Scientist: The binder covers a surface of strands, with neighbouring loops and helices, on a RecQ mediated genome instability protein 1 OB-fold domain-containing protein from Debaryomycetaceae. It is a 67-residue minibinder with two helices.

Target: MSEIAIASSNSFDSAKYVSESASVTKEPVLFHILHIINISKSRLSQRDDWLEYSDPNSASVDRLNKSKKMVREVNIDDDGPIVSAFDVYKLLLQDSHKNVCYAFEKEPLRFLRDQRQSTGTPLPIRLGGKLLVKKDTPVWNGVLFLENRQCTYLGVDANDPLNAQLNTGLVEKYIAILDQELKS

Starting binder: MSKKKFFKKGEKQIKLEMEFISEIDPDPEEVKKQQKALMKQLDVQYLYYLFLEKKKKKKKKKKKKKK

Predicted starting complex, target first:
């Protein structure tokens, strides 16, 4: 039986890993990527990106030209916030048994930075793609910590109506999440 | 950000994300179960957030020290 077929039958119950000790997963699991959040870029900047995507009349900033130097916008403040140039993503994954869990990048994942996966939105990839997570993946309290060696990105099945549902209303969904973060 | 503030924001975000999932796959018992499991992950998420903040400060200091 292929590794993908085996992984698709396995379930990941994050509640089993609710402990203070880090461990590793015991079997491969095939997930769908339901949601992606950039946790390193400011919420206001991300909100502006989504508004610009949805309305071409918003801020007239060229995306590429401005992003060249965004990392250095505050020019090394003694006690100001630190702005990272690198995107760091948090993923919400769902297995074939409807179990969900969060996963963090333990190192920059290549499939999230692959220009061939570009969506034309602020997202690095289209939602709903399949991700094979191999055994021996670091897990702590039900949270996966992904390295490139554990991940095989299989992409989005264009015929799967779930993927269309996930990618509908992105602006509204992401602004809702970002506004919730800003409100508190 | 304080730990308590991080948890309050995280709980609200989890609820909102689970509302999005429930629109696609409504099963109230499963949604409640999964939401509870995600809430227990906030401790590790907070520690990872602190780890990332520390790494950002190290990288900025290395760039500033370049002569």
């Amino acid at each position: 039986m292929s590794e993908i077929a085996i992984a698709s039958s396995n379930s990941f119950d994050s509640a089993k890993y609710v402990s203070e000790s880090a461990s590793v997963t015991k079997e491969p699991v095939l997930f769908h990527i339901l949601h992606i959040i950039n946790i390193s870029k400011s919420r206001l900047s991300q909100r502006d990106d989504w508004l610009e995507y949805s309305d071409p009349n918003s801020a007239s900033v060229d995306r590429l030209n401005k992003s060249k130097k965004m990392v250095r916008e505050v020019n090394i403040d003694d006690d100001g916030p630190i702005v990272s140039a690198f995107d760091v993503y948090k993923l919400l994954l769902q297995d074939s048994h409807k179990n969900v869990c969060y996963a963090f990048e333990k190192e920059p994942l290549r499939f999230l930075r692959d220009q061939r996966q570009s969506t034309g939105t602020p997202l690095p990839i289209r939602l709903g793609g399949k991700l094979l997570v191999k055994k021996d993946t670091p897990v702590w309290n039900g949270v996966l910590f992904l390295e490139n060696r554990q991940c095989t990105y299989l992409g989005v099945d264009a015929n799967d109506p779930l993927n269309a549902q996930l990618n509908t209303g992105l602006v509204e969904k992401y602004i809702a999440i970002l506004d919730q973060e800003l409100k508190s | 950000m304080s730990k308590k503030k991080f948890f309050k924001k995280g709980e609200k975000q989890i609820k909102l994300e689970m509302e999005f999932i429930s629109e696609i796959d409504p099963d109230p018992e499963e949604v409640k179960k999964q939401q509870k499991a995600l809430m227990k992950q906030l401790d590790v998420q907070y520690l990872y957030y602190l780890f990332l903040e520390k790494k950002k400060k190290k990288k900025k200091k290395k760039k500033k020290k370049k002569k």

Colleague: All the structures and outcomes here are computed predictions, not assay measurements. Each mutant is made from the best binder so far, the working design, and compared with it.

Scientist: Would the mutant with glutamine 34 to leucine, tyrosine 48 to methionine, lysine 57 to isoleucine and lysine 60 to leucine, all in helix 2, bind more strongly or more weakly?

Colleague: More weakly, by prediction. Leucine cannot make glutamine's hydrogen bonds to the target's Asn99 and Val100. Methionine keeps target Phe104 but loses Phe145 and a hydrogen bond to the Glu105 backbone. Either loss could matter.

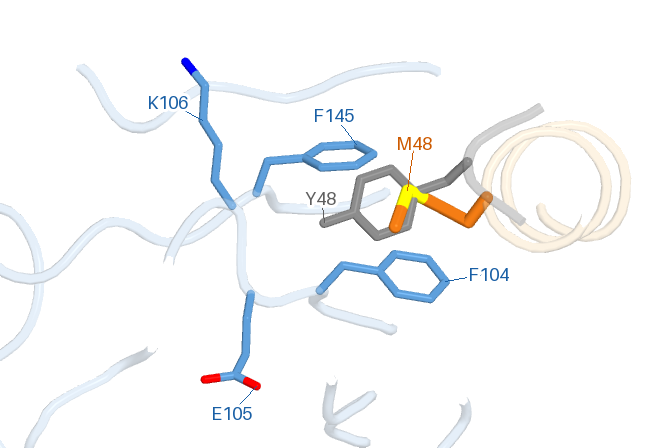
Tyrosine 48 to methionine near target Phe104 and Phe145, with the old side chain gray, the new one orange and target residues blue. Each close-up shows one of several predicted models, with close polar atoms joined by dashes; a bond that most other predictions lack is treated as absent in the text.

Scientist: Can you tell me whether glutamate 17 to histidine, in helix 1, damages the interface?

Colleague: No, it is predicted to benefit binding, and it enters the working design. Histidine gives up a hydrogen bond to the target's His35, keeps one to Tyr102 and adds contact with Ile37. A ring probably suits this largely nonpolar patch better than a carboxylate. Nearby, binder Gln13 gains hydrogen bonds to target Lys90 and Glu181.

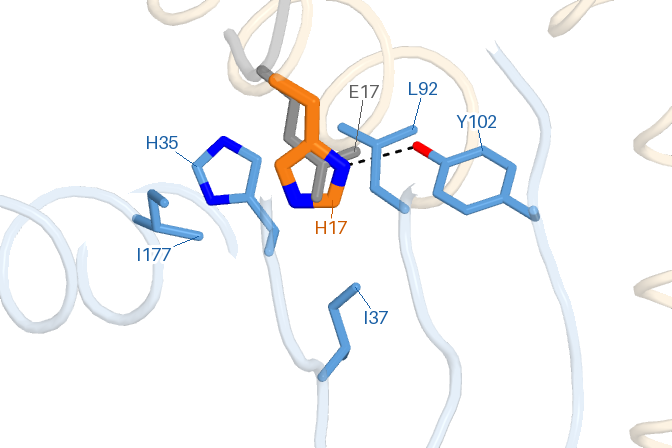
Glutamate 17 to histidine near target His35, Ile37 and Tyr102.

Scientist: Does glutamine 13 to tyrosine, one turn away, reduce binding?

Colleague: Yes, predicted binding falls sharply. The ring lies against the target's Ile37, Lys90, Tyr102 and Ile177, but the bonds to Lys90 and Glu181 vanish. Added packing apparently cannot replace an amide bridging those opposite charges.

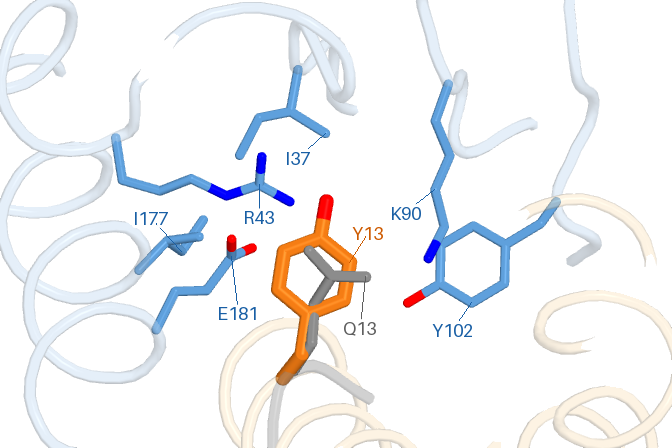
Glutamine 13 to tyrosine near target Lys90 and Glu181.

Scientist: Would isoleucine 24 to histidine with lysine 66 to arginine make a stronger or a weaker candidate?

Colleague: Weaker, the prediction says. At the end of helix 1, isoleucine rests on the target's Leu162 and Leu166, while the more polar histidine meets Gln165 instead. Position 66 stays clear of the target, so the lost hydrophobic contact is the likelier cause.

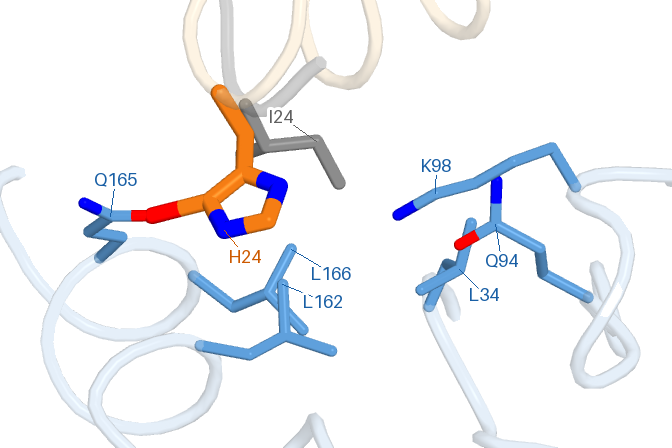
Isoleucine 24 to histidine near target Leu162, Gln165 and Leu166.

Scientist: Is the interface damaged by alanine 37 to glutamine, valine 44 to glycine, leucine 47 to lysine and phenylalanine 51 to tryptophan, along helix 2?

Colleague: No, binding is expected to benefit, and all four carry forward. Glutamine reaches farther than alanine, hydrogen bonding to the target's Asn99 and Val100 backbone. Tryptophan finds target Lys106, and lysine lies on Trp140 as leucine did. Glycine surrenders most of valine's packing around Trp140 and Phe145, so not every replacement necessarily helps.

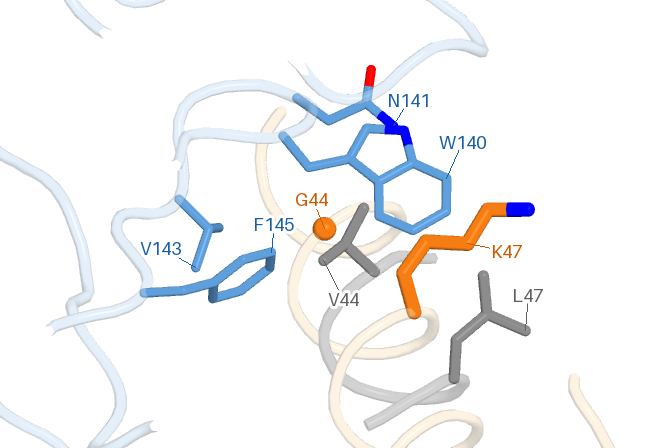
Valine 44 to glycine and leucine 47 to lysine near target Trp140 and Phe145.

Scientist: Do lysine 12 to arginine, isoleucine 24 to tryptophan, glutamate 30 to asparagine and tyrosine 48 to lysine reduce binding?

Colleague: Yes, greatly, in the prediction. Arginine still bonds to the target's Gln180, asparagine still meets Lys98, and tryptophan adds Leu34 and Gln94, so the contacts show no clear cause. Possibly charged lysine is a poor substitute for a ring against target Phe104 and Phe145.

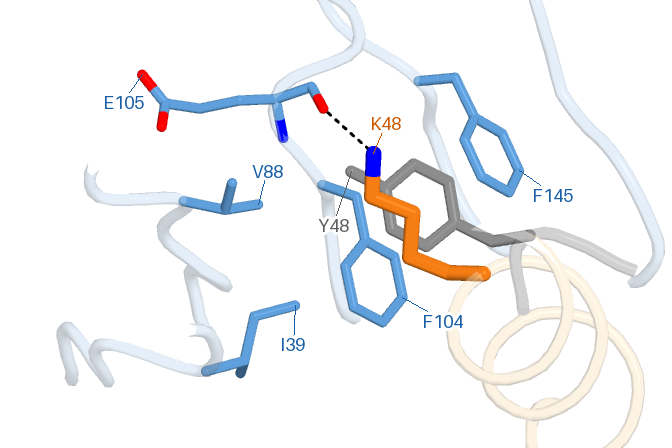
Tyrosine 48 to lysine near target Phe104, Glu105 and Phe145.

Scientist: Is the mutant with glutamate 23 to arginine and lysine 62 to phenylalanine stronger or weaker?

Colleague: Neither; predicted binding is about equal, so the working design stands. Reversing the charge in helix 1 breaks a salt bridge to the target's Lys173, which therefore looks dispensable. Position 62 has no lasting target contact either way.

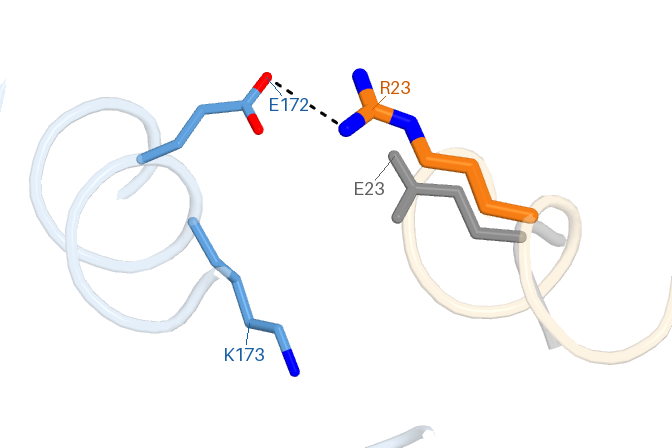
Glutamate 23 to arginine near target Glu172 and Lys173.

Scientist: Do histidine 17 to glutamate, glycine 44 to alanine, glutamine 45 to aspartate and lysine 47 to isoleucine harm the interface?

Colleague: Yes, modelled binding suffers badly, and the binder shifts. Glutamate loses the target's Ile37, and binder Gln13 loses its bonds to Lys90 and Glu181, undoing the earlier gains. Aspartate forms a salt bridge with target Lys90 but leaves Tyr102, while alanine and isoleucine touch Trp140. The reversal at 17 probably contributes.

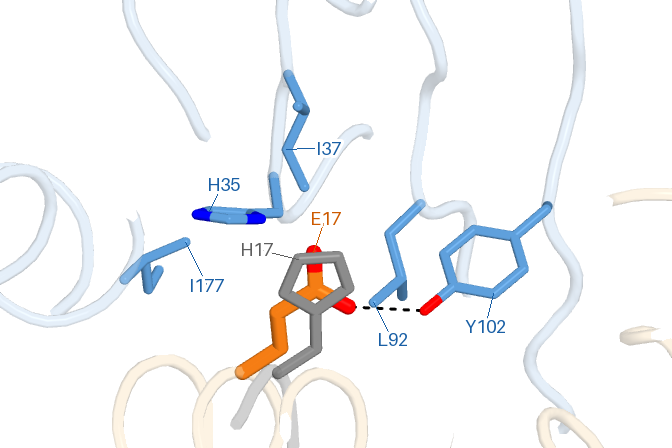
Histidine 17 to glutamate near target His35, Ile37 and Tyr102.

Scientist: Do glutamine 13 to arginine, glutamate 23 to aspartate, leucine 38 to glutamine and lysine 59 to glutamate weaken binding?

Colleague: Yes, a large drop is predicted, again with a shifted binder. Arginine pairs with the target's Asp78 and Glu181 but approaches Arg43, a like charge. Aspartate loses target Lys173, and position 59 stays unengaged. In helix 2, polar glutamine gives up leucine's contacts with target Leu92 and Cys101, plausibly loosening the hydrophobic centre.

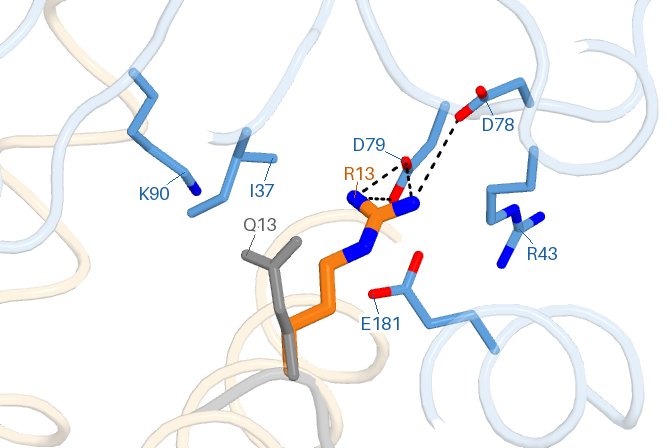
Glutamine 13 to arginine near target Arg43, Asp78 and Glu181.

Scientist: Would glutamine 13 to phenylalanine, glutamine 34 to asparagine, glutamine 45 to phenylalanine and lysine 55 to asparagine give a stronger or a weaker candidate?

Colleague: Much weaker, as computed. Both phenylalanines touch the target's Tyr102, but neither can hydrogen bond to Lys90 as the glutamines do, which may explain the loss. Position 34 keeps its contacts, and 55 loses only a faint one.

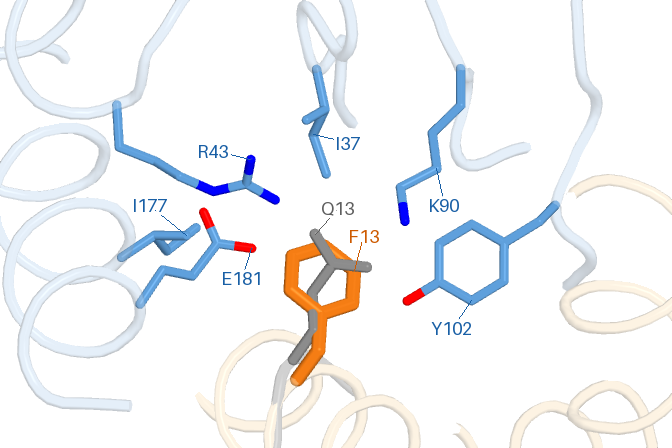
Glutamine 13 to phenylalanine near target Lys90, Tyr102 and Glu181.

Scientist: Can you tell me whether phenylalanine 20 to isoleucine with lysine 59 to arginine damages the interface?

Colleague: No, predicted binding improves, and both join the working design. In helix 1, the smaller isoleucine keeps the target's His35 but releases Leu127, Leu166 and Lys173. Far along helix 2, arginine reaches target Ile82. These contacts don't readily explain the gain, and neither replacement can take sole credit.

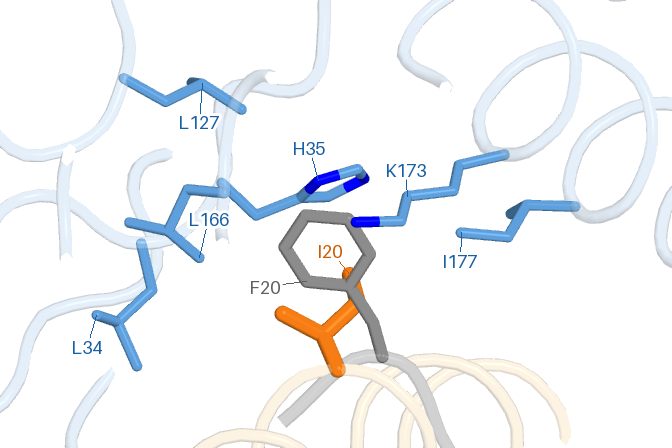
Phenylalanine 20 to isoleucine near target His35, Leu166 and Lys173.

Scientist: Does isoleucine 21 to leucine with lysine 56 to asparagine reduce binding?

Colleague: No, predicted binding holds, and the working design stays. In helix 1, the similarly hydrophobic leucine covers the same target residues, Leu92 and Val100. Asparagine trades contact with target Asp79 and Gly80 for a hydrogen bond to the Val83 backbone.

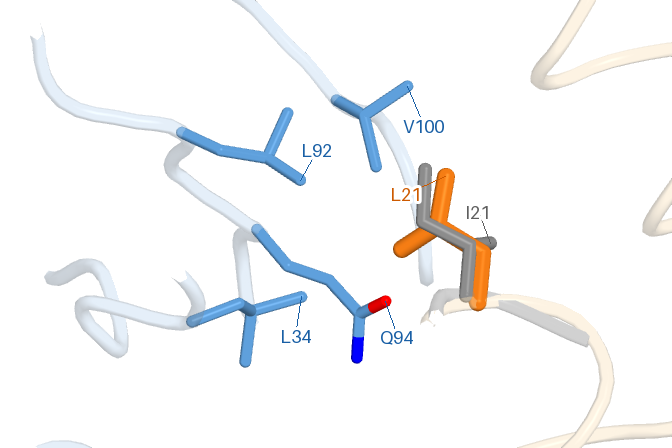
Isoleucine 21 to leucine near target Leu92 and Val100.

Scientist: Is the mutant with leucine 16 to valine, histidine 17 to glutamine, leucine 38 to tyrosine and lysine 47 to phenylalanine stronger or weaker?

Colleague: Far weaker, by prediction. Positions 16, 38 and 47 keep their partners, though tyrosine's bulk might crowd the target's strands. Glutamine loses target Ile37 and Tyr102, and binder Gln13 again loses its hydrogen bonds. That suggests binder His17 helps position Gln13.

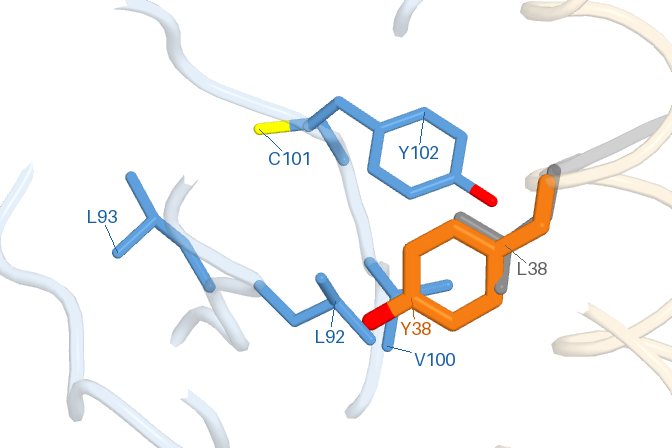
Leucine 38 to tyrosine near target Leu92, Val100 and Tyr102.

Scientist: Do lysine 12 to isoleucine, isoleucine 14 to valine, isoleucine 24 to leucine and lysine 33 to arginine damage the interface?

Colleague: No, binding is expected to hold, and none is kept. Valine retains the target's Tyr102, and leucine retains Leu34 and Leu162 while adding Gln165 and Leu166, so similar aliphatic side chains seem acceptable. Position 12 loses its bond to target Gln180, while arginine gains bonds to His97 and Asn99.

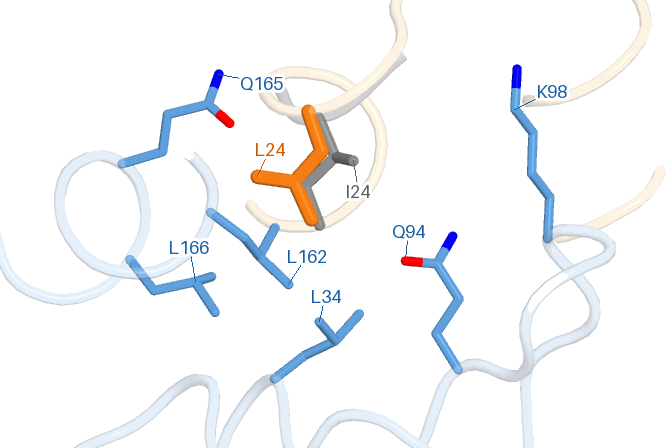
Isoleucine 24 to leucine near target Leu34, Leu162 and Leu166.

Scientist: Does lysine 56 to leucine, late in helix 2, reduce binding?

Colleague: No, modelled binding is about the same, and the lysine stays. Leucine leaves the target's Asp79 and Gly80, so that loop contact probably contributes little.

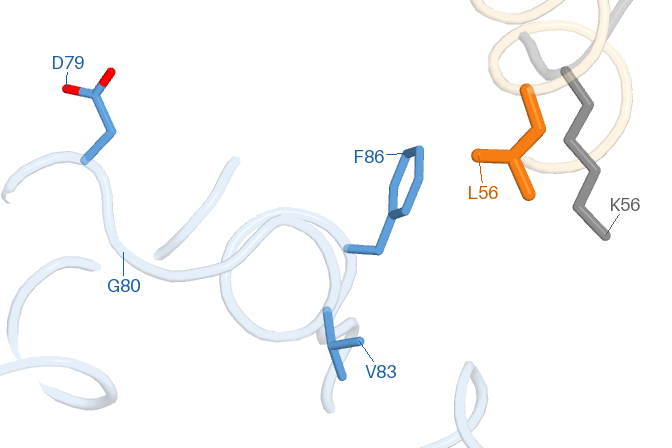
Lysine 56 to leucine near target Asp79 and Gly80.

Scientist: Would lysine 40 to valine with tryptophan 51 to leucine be stronger or weaker?

Colleague: Weaker, it is predicted. Position 40, in helix 2, only grazes the target either way. Leucine loses tryptophan's contact with target Lys106, which suggests the broad ring is useful against that long side chain.

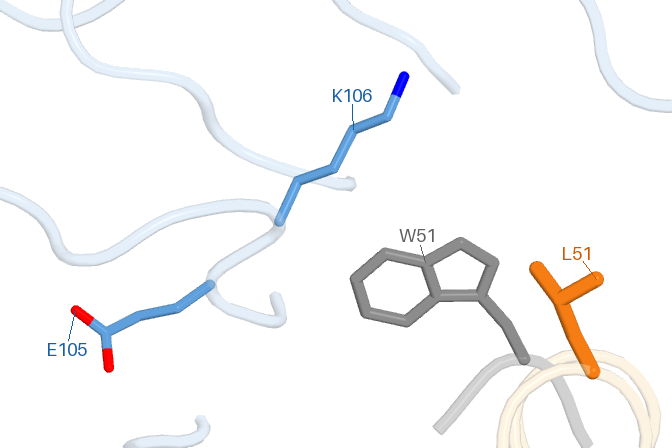
Tryptophan 51 to leucine near target Glu105 and Lys106.

Scientist: Does isoleucine 24 to lysine with glutamine 34 to methionine harm the interface?

Colleague: Yes, predicted binding suffers heavily. Lysine abandons the target's Leu34 and Leu162, as might be expected of a charge beside leucines. Methionine keeps target Val100 but loses the hydrogen bond to the Lys98 backbone. Both could contribute.

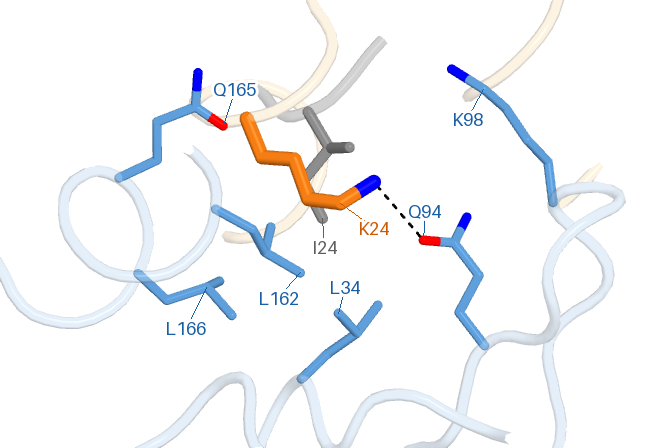
Isoleucine 24 to lysine near target Leu34, Leu162 and Gln165.

Scientist: Does lysine 47 to glutamate with tyrosine 48 to tryptophan reduce binding?

Colleague: No, computed binding holds, so the working design is unchanged. Glutamate still lies on the target's Trp140, suggesting that the sign of the charge matters little. Tryptophan keeps target Phe104 and Phe145, spreads toward Trp140, and moves its backbone hydrogen bond from Glu105 to Val143.

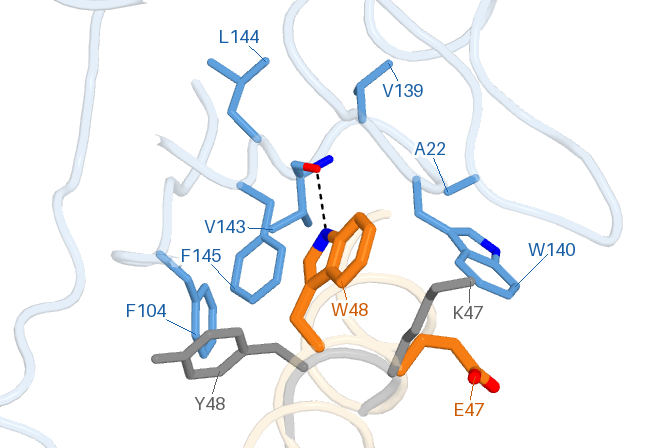
Tyrosine 48 to tryptophan and lysine 47 to glutamate near target Phe104, Trp140 and Phe145.

Scientist: Which design is best overall?

Colleague: The one carrying His17, Ile20, Gln37, Gly44, Lys47, Trp51 and Arg59. It is predicted to bind far better than the start, with a confidently modelled interface.

Final binder: MSKKKFFKKGEKQIKLHMEIISEIDPDPEEVKKQQKQLMKQLDGQYKYYLWLEKKKKKRKKKKKKKK

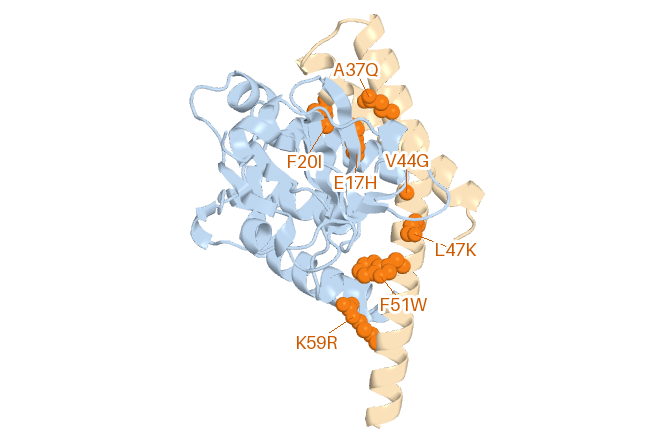
The whole final complex, with the target pale blue, the binder pale orange and side chains that differ from the start as orange spheres.

Scientist: What does this target want from a binder?

Colleague: The clearest predictions favor histidine at binder position 17, against the target's His35, Ile37 and Tyr102, and glutamine at 13, bridging Lys90 and Glu181.

Less directly, since replacements came in groups, they favor aliphatic side chains at 21, 24 and 38 on the target's leucines and Val100. They favor glutamines at 34, 37 and 45, bonding to target Lys98, Asn99, Val100 and Lys90. They also favor an aromatic ring at 48 against target Phe104 and Phe145, and tryptophan at 51 against Lys106. Binder positions 23, 47 and 56 look tolerant.

They disfavor aromatic rings or arginine at 13, glutamate at 17, and polar or charged side chains at 24. More contact alone does not reliably improve predicted binding, particularly when it costs the hydrogen bonds around the target's Lys90.